# Mutating an antibody Fv against a Rickettsia felis parvulin-like PPIase

The target is the PpiC domain of the parvulin-like PPIase from Rickettsia felis.

Target sequence: KEQIKVAHILVKSQKEANNIKTKLSKGGNFTKLAEESSLDKASASNGGVIGYILLNQPGQLVPEFEKKAFALKVNEVSTPVKTDFGWHIIKVLE

Starting Fv, numbered sequentially along each chain: VH: EVQLVQSGAEVKKPGESLKISCKGSGYNLSDSHIGWVRQMPGKGLEWMGIINVHNNNTRYSPSFQGQVTISADKSISTAYLQWSSLKASDTAMYYCARLQHIIDVLAFWGQGTLVTVSS VL: DIVMTQSPDSLAVSLGERATINCKSSQSLLDSKLDKNLLAWYQQKPGQPPKLLIYWASKRFSGVPDRFSGSGSGTDFTLTISSLQAEDVAVYYCQQDYDYPWTFGQGTKVEIK

Predicted complex (target, then binder):
């Protein structure tokens, strides 16, 4: 797939990311957790939705995020991913 | 490569209406935030406002509130800027720009639409 | 509204020399949750749209040459071009995205001396 639709929850620490992942594993609502917890203000207002990201797009922001996201199946939620921005919990929506 | 493609240059008279467009080329803008920026001839950049294309939630700079309408049609991945009655002082270059995910900064800019309003 | 003030308004620098542009905001741009200053720098070459150089005061955007760097915090920020190249002739703008309305500095024109 040349592009995927993704959402994420960005937090400051691995501990916070692990906590979010645990809540999701116990049936927590990704959209609500993103709205409540994510440091990415724009996507948090849309339930964590970033939108589409492109495979092999020059100037994409974060290689570690992208590598993990493209390895996920639809509706799969990632393990915590470290970037220069903090820690991400990623979900592929399409 | 993702690009924002804006509608072409316009030459208009005062009192006429105008709607200019900004469309993602090879990219779906339906979940994007698109900002509009004015640059008057020889002047700096002025933020006019921003739209969340997903839900049409729109925010205007106070200087532009009531002066323009920012809108979007997510089904065709397009954002719009429109005037109901142009003034000569609306002569300017108008840029659209997309917020980059995660950092929430206007990172990807259209080529600009020159609007000239004169008698 | 947050007022962004750049200095100088114009600057002439010899090829290979350092160019320094200052930007001051009327209030702190530090976002306490992110622990980041919400300040961006843009380059606008003649006849072209603005191009993002720096975000969060000091982070270089993808594809931006290493000679561009940003620094500062709170209300005082600096863009540095460590070794000016001919293609760096442009107007440079700082912009805050801390609070609406988002605002730009007035611009600094950089020329070759």
């Amino acid at each position: 797939k040349e592009q995927i639709k993704v959402a994420h929850i960005l937090v400051k620490s691995q501990k916070e990311a692990n906590n979010i992942k645990t809540k999701l594993s116990k049936g927590g609502n990704f959209t609500k957790l993103a709205e409540e917890s994510s440091l990415d203000k724009a996507s948090a207002s849309n339930g964590g939705v970033i939108g589409y990201i492109l495979l092999n797009q020059p100037g994409q922001l974060v290689p570690e995020f992208e590598k993990k996201a493209f390895a996920l199946k639809v509706n799969e939620v990632s393990t915590p991913v470290k970037t220069d921005f903090g820690w991400h919990i990623i979900k592929v929506l399409e | 490569e993702v690009q924002l493609v804006q509608s072409g240059a316009e030459v208009k008279k005062p009192g006429e209406s105008l709607k200019i467009s900004c469309k993602g080329s090879g990219y779906n803008l339906s979940d994007s935030h698109i900002g509009w920026v004015r640059q008057m001839p020889g002047k700096g950049l002025e933020w006019m406002g921003i739209i969340n294309v997903h839900n049409n939630n729109t925010r205007y700079s106070p200087s532009f509130q009531g002066q323009v309408t920012i809108s979007a049609d997510k089904s065709i991945s397009t954002a719009y800027l429109q005037w109901s009655s142009l003034k000569a002082s609306d002569t300017a270059m108008y840029y659209c720009a997309r917020l980059q995910h995660i950092i929430d900064v206007l990172a990807f800019w259209g080529q600009g639409t020159l609007v000239t309003v004169s008698s | 509204d947050i007022v962004m003030t750049q200095s100088p308004d114009s600057l002439a620098v010899s090829l290979g020399e350092r160019a320094t542009i200052n930007c001051k905001s009327s209030q702190s741009l530090l976002d306490s949750k992110l622990d980041k200053n919400l300040l961006a720098w843009y380059q606008q070459k003649p006849g072209q749209p603005p191009k993002l150089l720096i975000y969060w005061a000091s982070k270089r955007f993808s594809g931006v040459p290493d000679r561009f760097s940003g620094s500062g915090s709170g209300t005082d920020f600096t863009l540095t071009i460590s070794s000016l190249q001919a293609e760096d002739v442009a107007v440079y703008y700082c912009q805050q995205d801390y609070d609406y309305p988002w605002t730009f500095g007035q611009g600094t024109k950089v020329e070759i001396k």

All structures and effects on binding described here are computational predictions, not measurements.

## 1. Heavy-chain N52I/D104S and light-chain Y55M

In the starting Fv, the first baseline, heavy-chain N52 (CDR-H2) hydrogen-bonds to target N46. Heavy-chain D104 (CDR-H3) bonds to the backbone of target A42, near the like charge of D40. Light-chain framework Y55 rests against target F85.

The prediction is greatly weakened binding relative to the baseline. No reliable pose emerges, so the contacts cannot show which mutation is responsible.

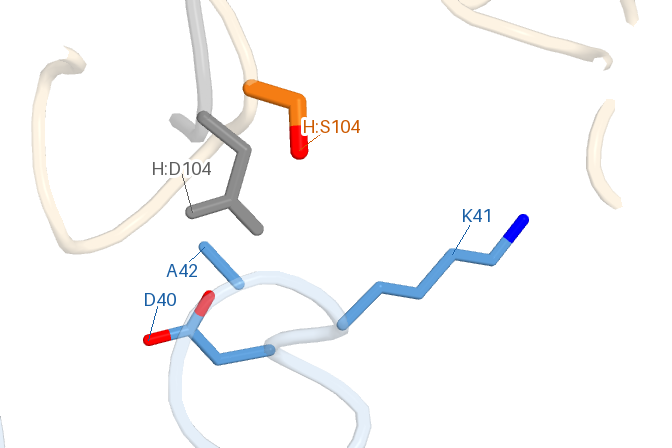
Heavy-chain D104S beside target D40, K41 and A42, with the old side chain gray, the new one orange and target residues blue. Each close-up shows one of several predicted models, with close polar atoms joined by dashes; only those that persist from model to model count as bonds in the text.

## 2. Heavy-chain N52T/L99F

Heavy-chain N52, the partner of target N46, becomes threonine. L99 in CDR-H3, which grazes target A42, becomes phenylalanine.

The variant shows sharply reduced predicted binding. Again the pose is too uncertain to read. Threonine may not reproduce asparagine's hydrogen bonding, or phenylalanine may crowd the loop.

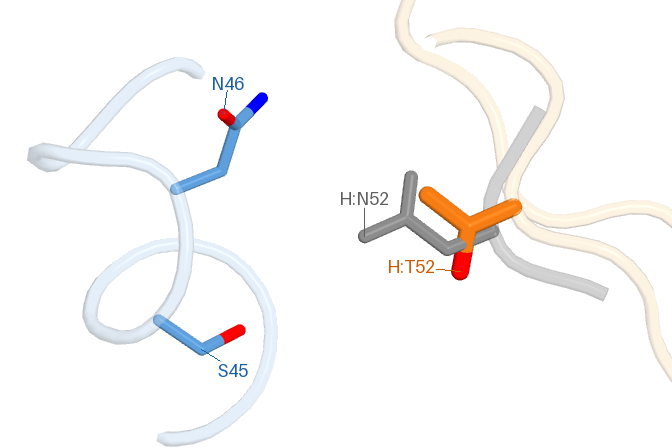
Heavy-chain N52T with target S45 and N46.

## 3. Heavy-chain I103L

Heavy-chain I103 in CDR-H3 lies against target L61 and F85.

Modelled against the target, I103L gives essentially no change in affinity and is not kept. Leucine retains only F85. Hydrogen bonds to target N46 and D40 disappear elsewhere while others form to Q57 and Q60, possibly an even trade.

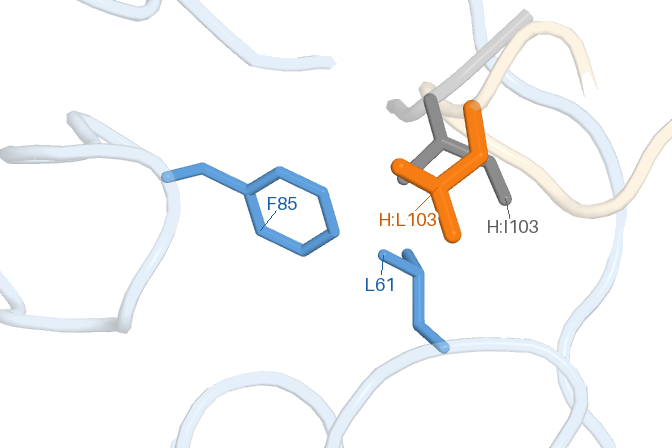
Heavy-chain I103L with target L61 and F85.

## 4. Heavy-chain F108L

Heavy-chain F108 in CDR-H3 only brushes target G59.

Predicted affinity stays about the same, and the baseline stands. Leucine makes no lasting target contact, while heavy-chain D104 gains a hydrogen bond to the backbone of target K41. The ring seems to contribute little.

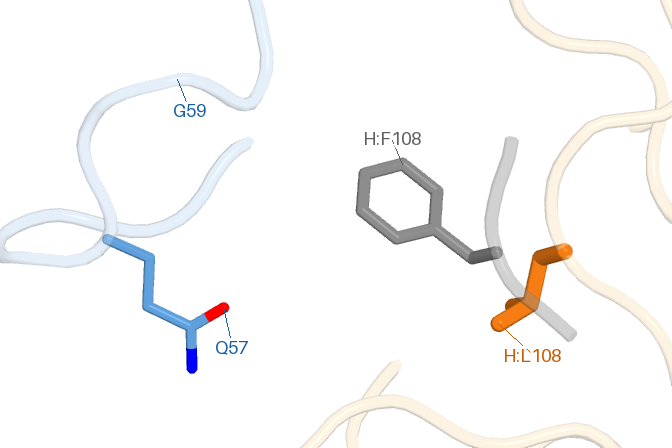
Heavy-chain F108L with target Q57 and G59.

## 5. Heavy-chain S30P/I102Y and light-chain L34F

Heavy-chain S30 (CDR-H1) has no stable target contact. Heavy-chain I102 (CDR-H3) touches target H8 and F85, and its backbone bonds to D40. Light-chain L34 (CDR-L1) meets target L39.

Introduced into the baseline, these mutations produce a predicted loss in binding. Heavy-chain Y102 reaches further target residues, including V62, F65 and H88, but loses the D40 bond. The new proline meets target Q60, and the phenylalanine keeps L39. The pose shifts, and CDR-H1 loses contacts with target K5, V49 and Y52. The bulkier tyrosine may displace the Fv, although its effect is not isolated.

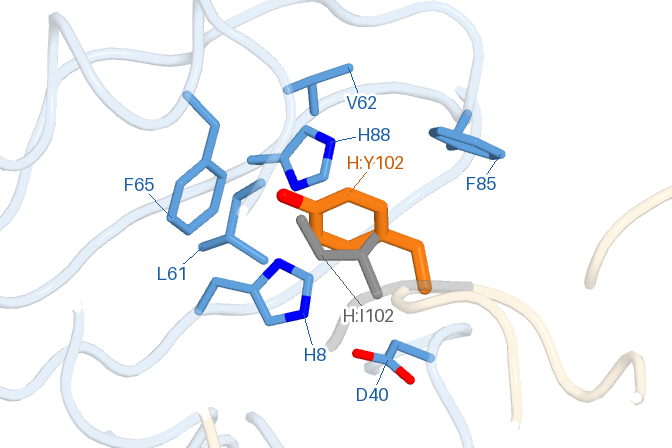
Heavy-chain I102Y with target H8, D40, L61, V62, F65, F85 and H88.

## 6. Light-chain L34F/L38D/Y55H

In CDR-L1, L34 contacts target L39, and L38 skims target K41. Framework Y55 lies against target F85.

The combination is predicted to be roughly affinity-neutral and is set aside. Light-chain F34 moves onto target L10 and F85, perhaps compensating as D38 and H55 disengage. The heavy chain also trades hydrogen bonds to target N46 and D40 for others to Y52, Q57 and G59.

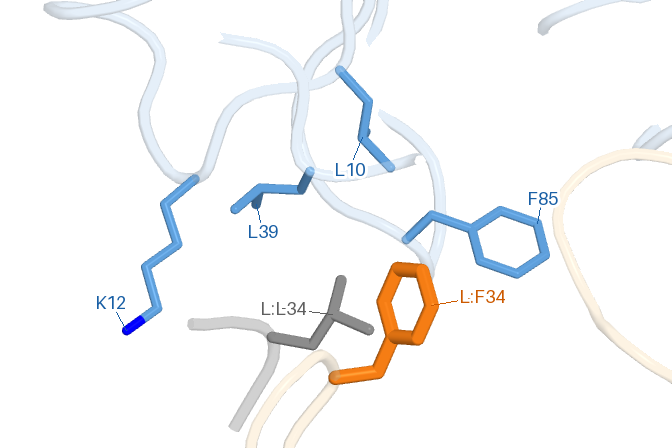
Light-chain L34F with target L10, K12, L39 and F85.

## 7. Heavy-chain T58V

Heavy-chain T58 in CDR-H2 makes no persistent contact with the target.

The prediction is improved binding, and T58V enters the baseline. Valine makes no persistent contact either, so the interface does not explain the gain. Replacing a hydroxyl with a methyl might help the local strand settle.

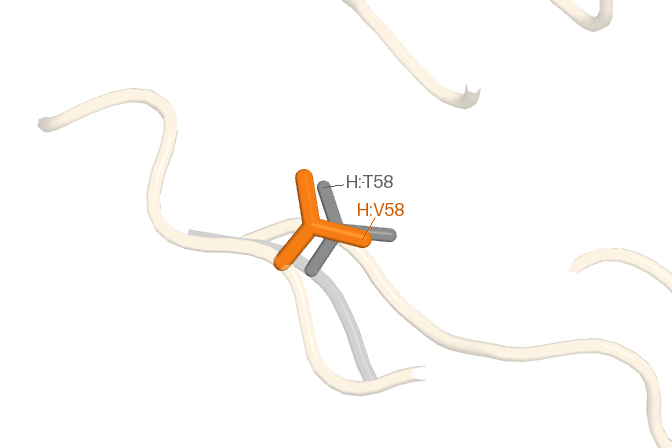
Heavy-chain T58V, with no target residue near enough to draw.

## 8. Heavy-chain N52P and light-chain D31E

Heavy-chain N52 hydrogen-bonds to target N46, and light-chain D31 (CDR-L1) forms a salt bridge with target K41.

This variant shows reduced predicted binding and is dropped. Glutamate preserves the salt bridge. Proline loses contact with the target, although heavy-chain D31 picks up a bond to N46. Proline, which lacks a polar side chain and constrains the backbone, is the likelier cause.

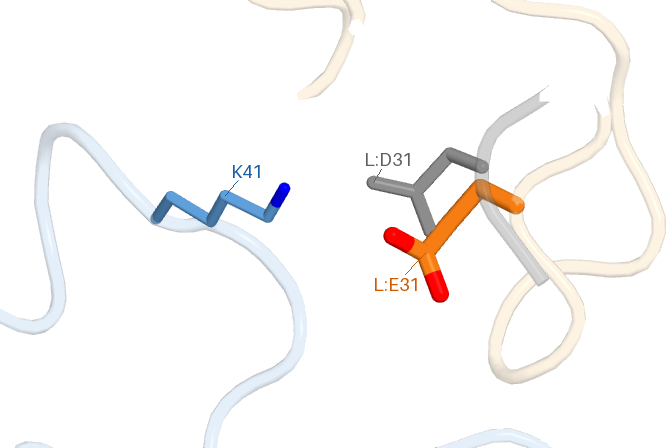
Light-chain D31E with target K41.

## 9. Heavy-chain N56S/H101N and light-chain K33R

Heavy-chain N56 (CDR-H2) has no regular target partner, while H101 (CDR-H3) sits against target I50. The backbone of light-chain K33 (CDR-L1) bonds to target K12.

Modelled against the target, the design gains affinity, and all three mutations are carried forward. Heavy-chain S56 remains uninvolved, N101 lightly touches the surface around target D40 and I50, and I102 adds packing against D40. Light-chain R33 keeps the backbone bond and contacts target L39. The smaller residue at 101 may let CDR-H3 seat better, but the credit cannot be divided.

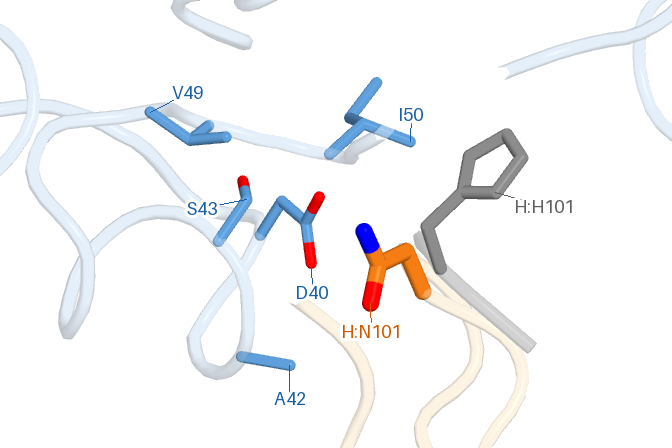
Heavy-chain H101N with target D40, A42, S43, V49 and I50.

## 10. Heavy-chain G26T/D31Y

Both positions lie in CDR-H1. G26 grazes target L54, while D31 forms a salt bridge with target K5 and touches V49 and G51.

Predicted affinity goes up, and both mutations join the baseline. Heavy-chain T26 still only grazes L54. Y31 hydrogen-bonds to target K5, lies across K5, N46, V49 and G51, and bonds through its backbone to N46. Tyrosine plausibly helps by covering more surface while still offering the lysine a polar partner, though it is not tested alone.

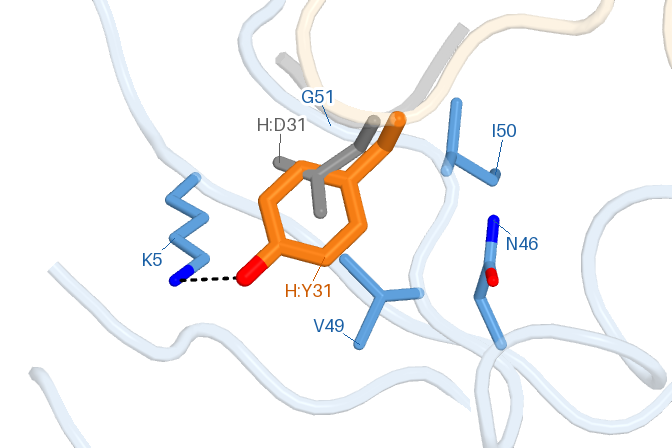
Heavy-chain D31Y with target K5, N46, V49, I50 and G51.

## 11. Heavy-chain T26Q/N101H and light-chain R33Q

In the current baseline, heavy-chain T26 brushes target L54, heavy-chain N101 rests on target D40, and light-chain R33 contacts target L39.

Together the mutations produce a predicted loss in binding. Heavy-chain Q26 loses contact, H101 returns to target I50, and D104 gains a bond to the backbone of target A42. Light-chain Q33 keeps L39, and its backbone bonds to target K12. The result fits a preference for asparagine at 101 without proving it.

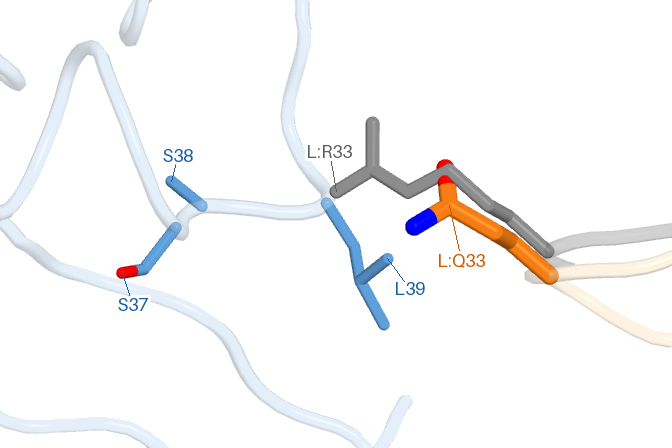
Light-chain R33Q with target S37, S38 and L39.

## 12. Heavy-chain D104E

Heavy-chain D104 sits near target D40, which is also negatively charged.

D104E is predicted to be about affinity-neutral and is not adopted. The longer side chain bonds to the backbones of target K41 and A42 and leans on K41. However, the like charges remain close and light-chain D31 loses its salt bridge to K41, which may cancel the benefit.

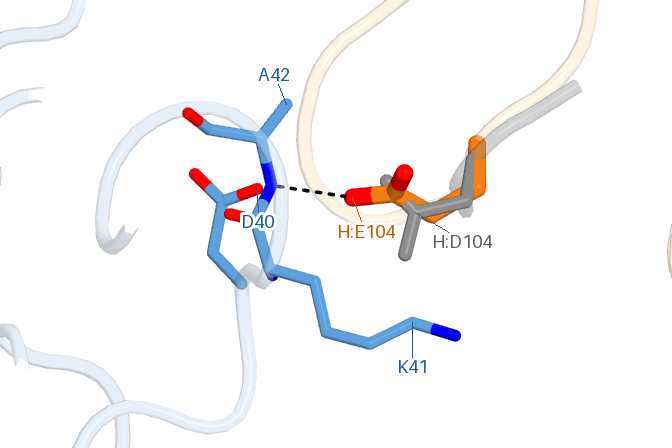
Heavy-chain D104E with target D40, K41 and A42.

## 13. Heavy-chain Q100D

Heavy-chain Q100 in CDR-H3 lies against target L61.

The prediction is much weaker binding than the baseline. Aspartate holds no target contact, and its neighbors rearrange. Despite some new contacts, heavy-chain N101 leaves target D40, and I102 loses both target L10 and its backbone bond to D40. A short, charged side chain probably suits this hydrophobic spot poorly and unsettles the loop.

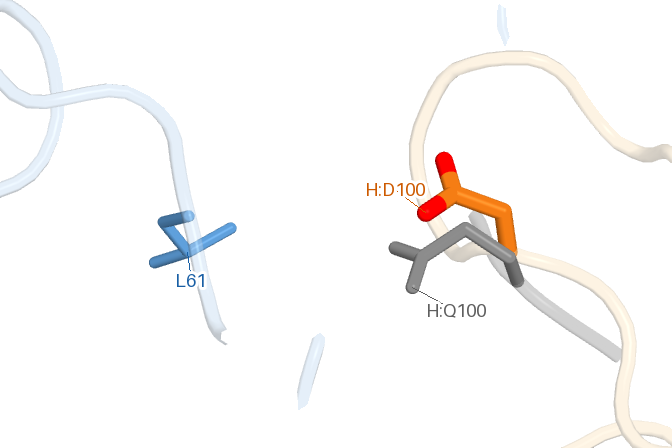
Heavy-chain Q100D with target L61.

## 14. Heavy-chain H33I

Heavy-chain H33 in CDR-H1 touches target A42 and hydrogen-bonds to S45.

The H33I variant shows reduced predicted binding. Isoleucine keeps the A42 contact but cannot bond to S45, which suggests that the polar interaction matters. New bonds from heavy-chain D104 to the target backbone apparently do not make up for it.

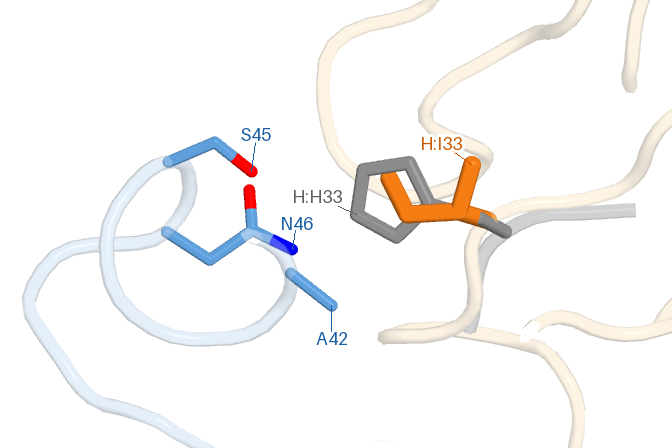
Heavy-chain H33I with target A42, S45 and N46.

## 15. Heavy-chain Y31D/D104N and light-chain K59R

Heavy-chain Y31 covers target K5, N46, V49 and G51, and heavy-chain D104 lies near target D40. Light-chain K59 (CDR-L2) has no stable target contact.

Modelled against the target, the design loses affinity, so the baseline stands. Heavy-chain D31 restores the K5 salt bridge but gives up N46, and N104 removes the like charge but makes only glancing contacts. Light-chain R59 skims target D84 and F85. Other heavy-chain contacts with target S45, D40 and L10 are lost. Removing the tyrosine is a plausible cause, consistent with design 10.

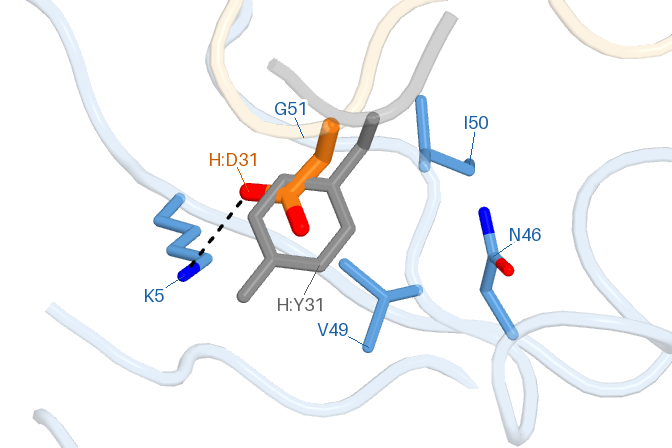
Heavy-chain Y31D with target K5, N46, V49, I50 and G51.

## The best design

Design 10 is the best overall, with predicted binding far better than that of the starting Fv. It carries heavy-chain G26T/D31Y/N56S/T58V/H101N and light-chain K33R.

Final sequence: VH: EVQLVQSGAEVKKPGESLKISCKGSTYNLSYSHIGWVRQMPGKGLEWMGIINVHNSNVRYSPSFQGQVTISADKSISTAYLQWSSLKASDTAMYYCARLQNIIDVLAFWGQGTLVTVSS VL: DIVMTQSPDSLAVSLGERATINCKSSQSLLDSRLDKNLLAWYQQKPGQPPKLLIYWASKRFSGVPDRFSGSGSGTDFTLTISSLQAEDVAVYYCQQDYDYPWTFGQGTKVEIK

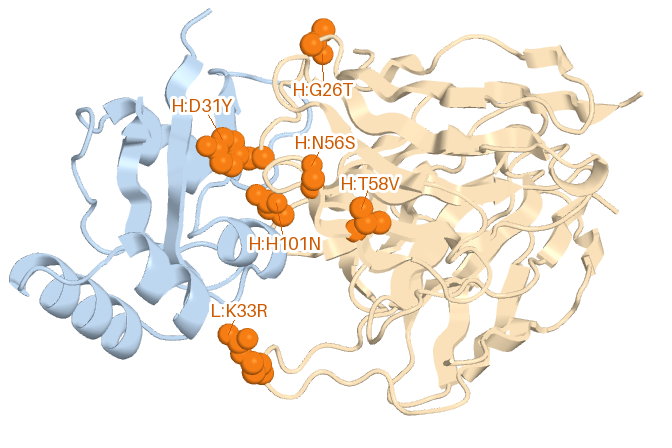
The final complex, with the target pale blue, the binder pale orange and side chains that differ from the start as orange spheres.

## What this target wants

The predictions favor a CDR-H3 that presents aliphatic side chains to the largely hydrophobic patch of target H8, L10, L61 and F85. Heavy-chain I102 spans it, supported by Q100 on L61 and by I103, or leucine, on F85. Heavy-chain N101 fits against target D40.

Around this core, they favor side chains that can hydrogen-bond: heavy-chain Y31 across target K5 and N46, and heavy-chain H33 and N52 against the helix bearing S45 and N46. The light chain supplies acidic D31 for target K41, R33 and L34 for target L39, and aromatic W56 for target F85. Valine at heavy-chain 58 is favored without a direct contact.

In the heavy chain, the predictions argue most directly against aspartate at 100 and isoleucine at 33. Replacing N52 or putting tyrosine at 102 also looks risky, though that evidence comes only from combined mutations. Extra contacts do not reliably improve predicted binding when they displace existing ones.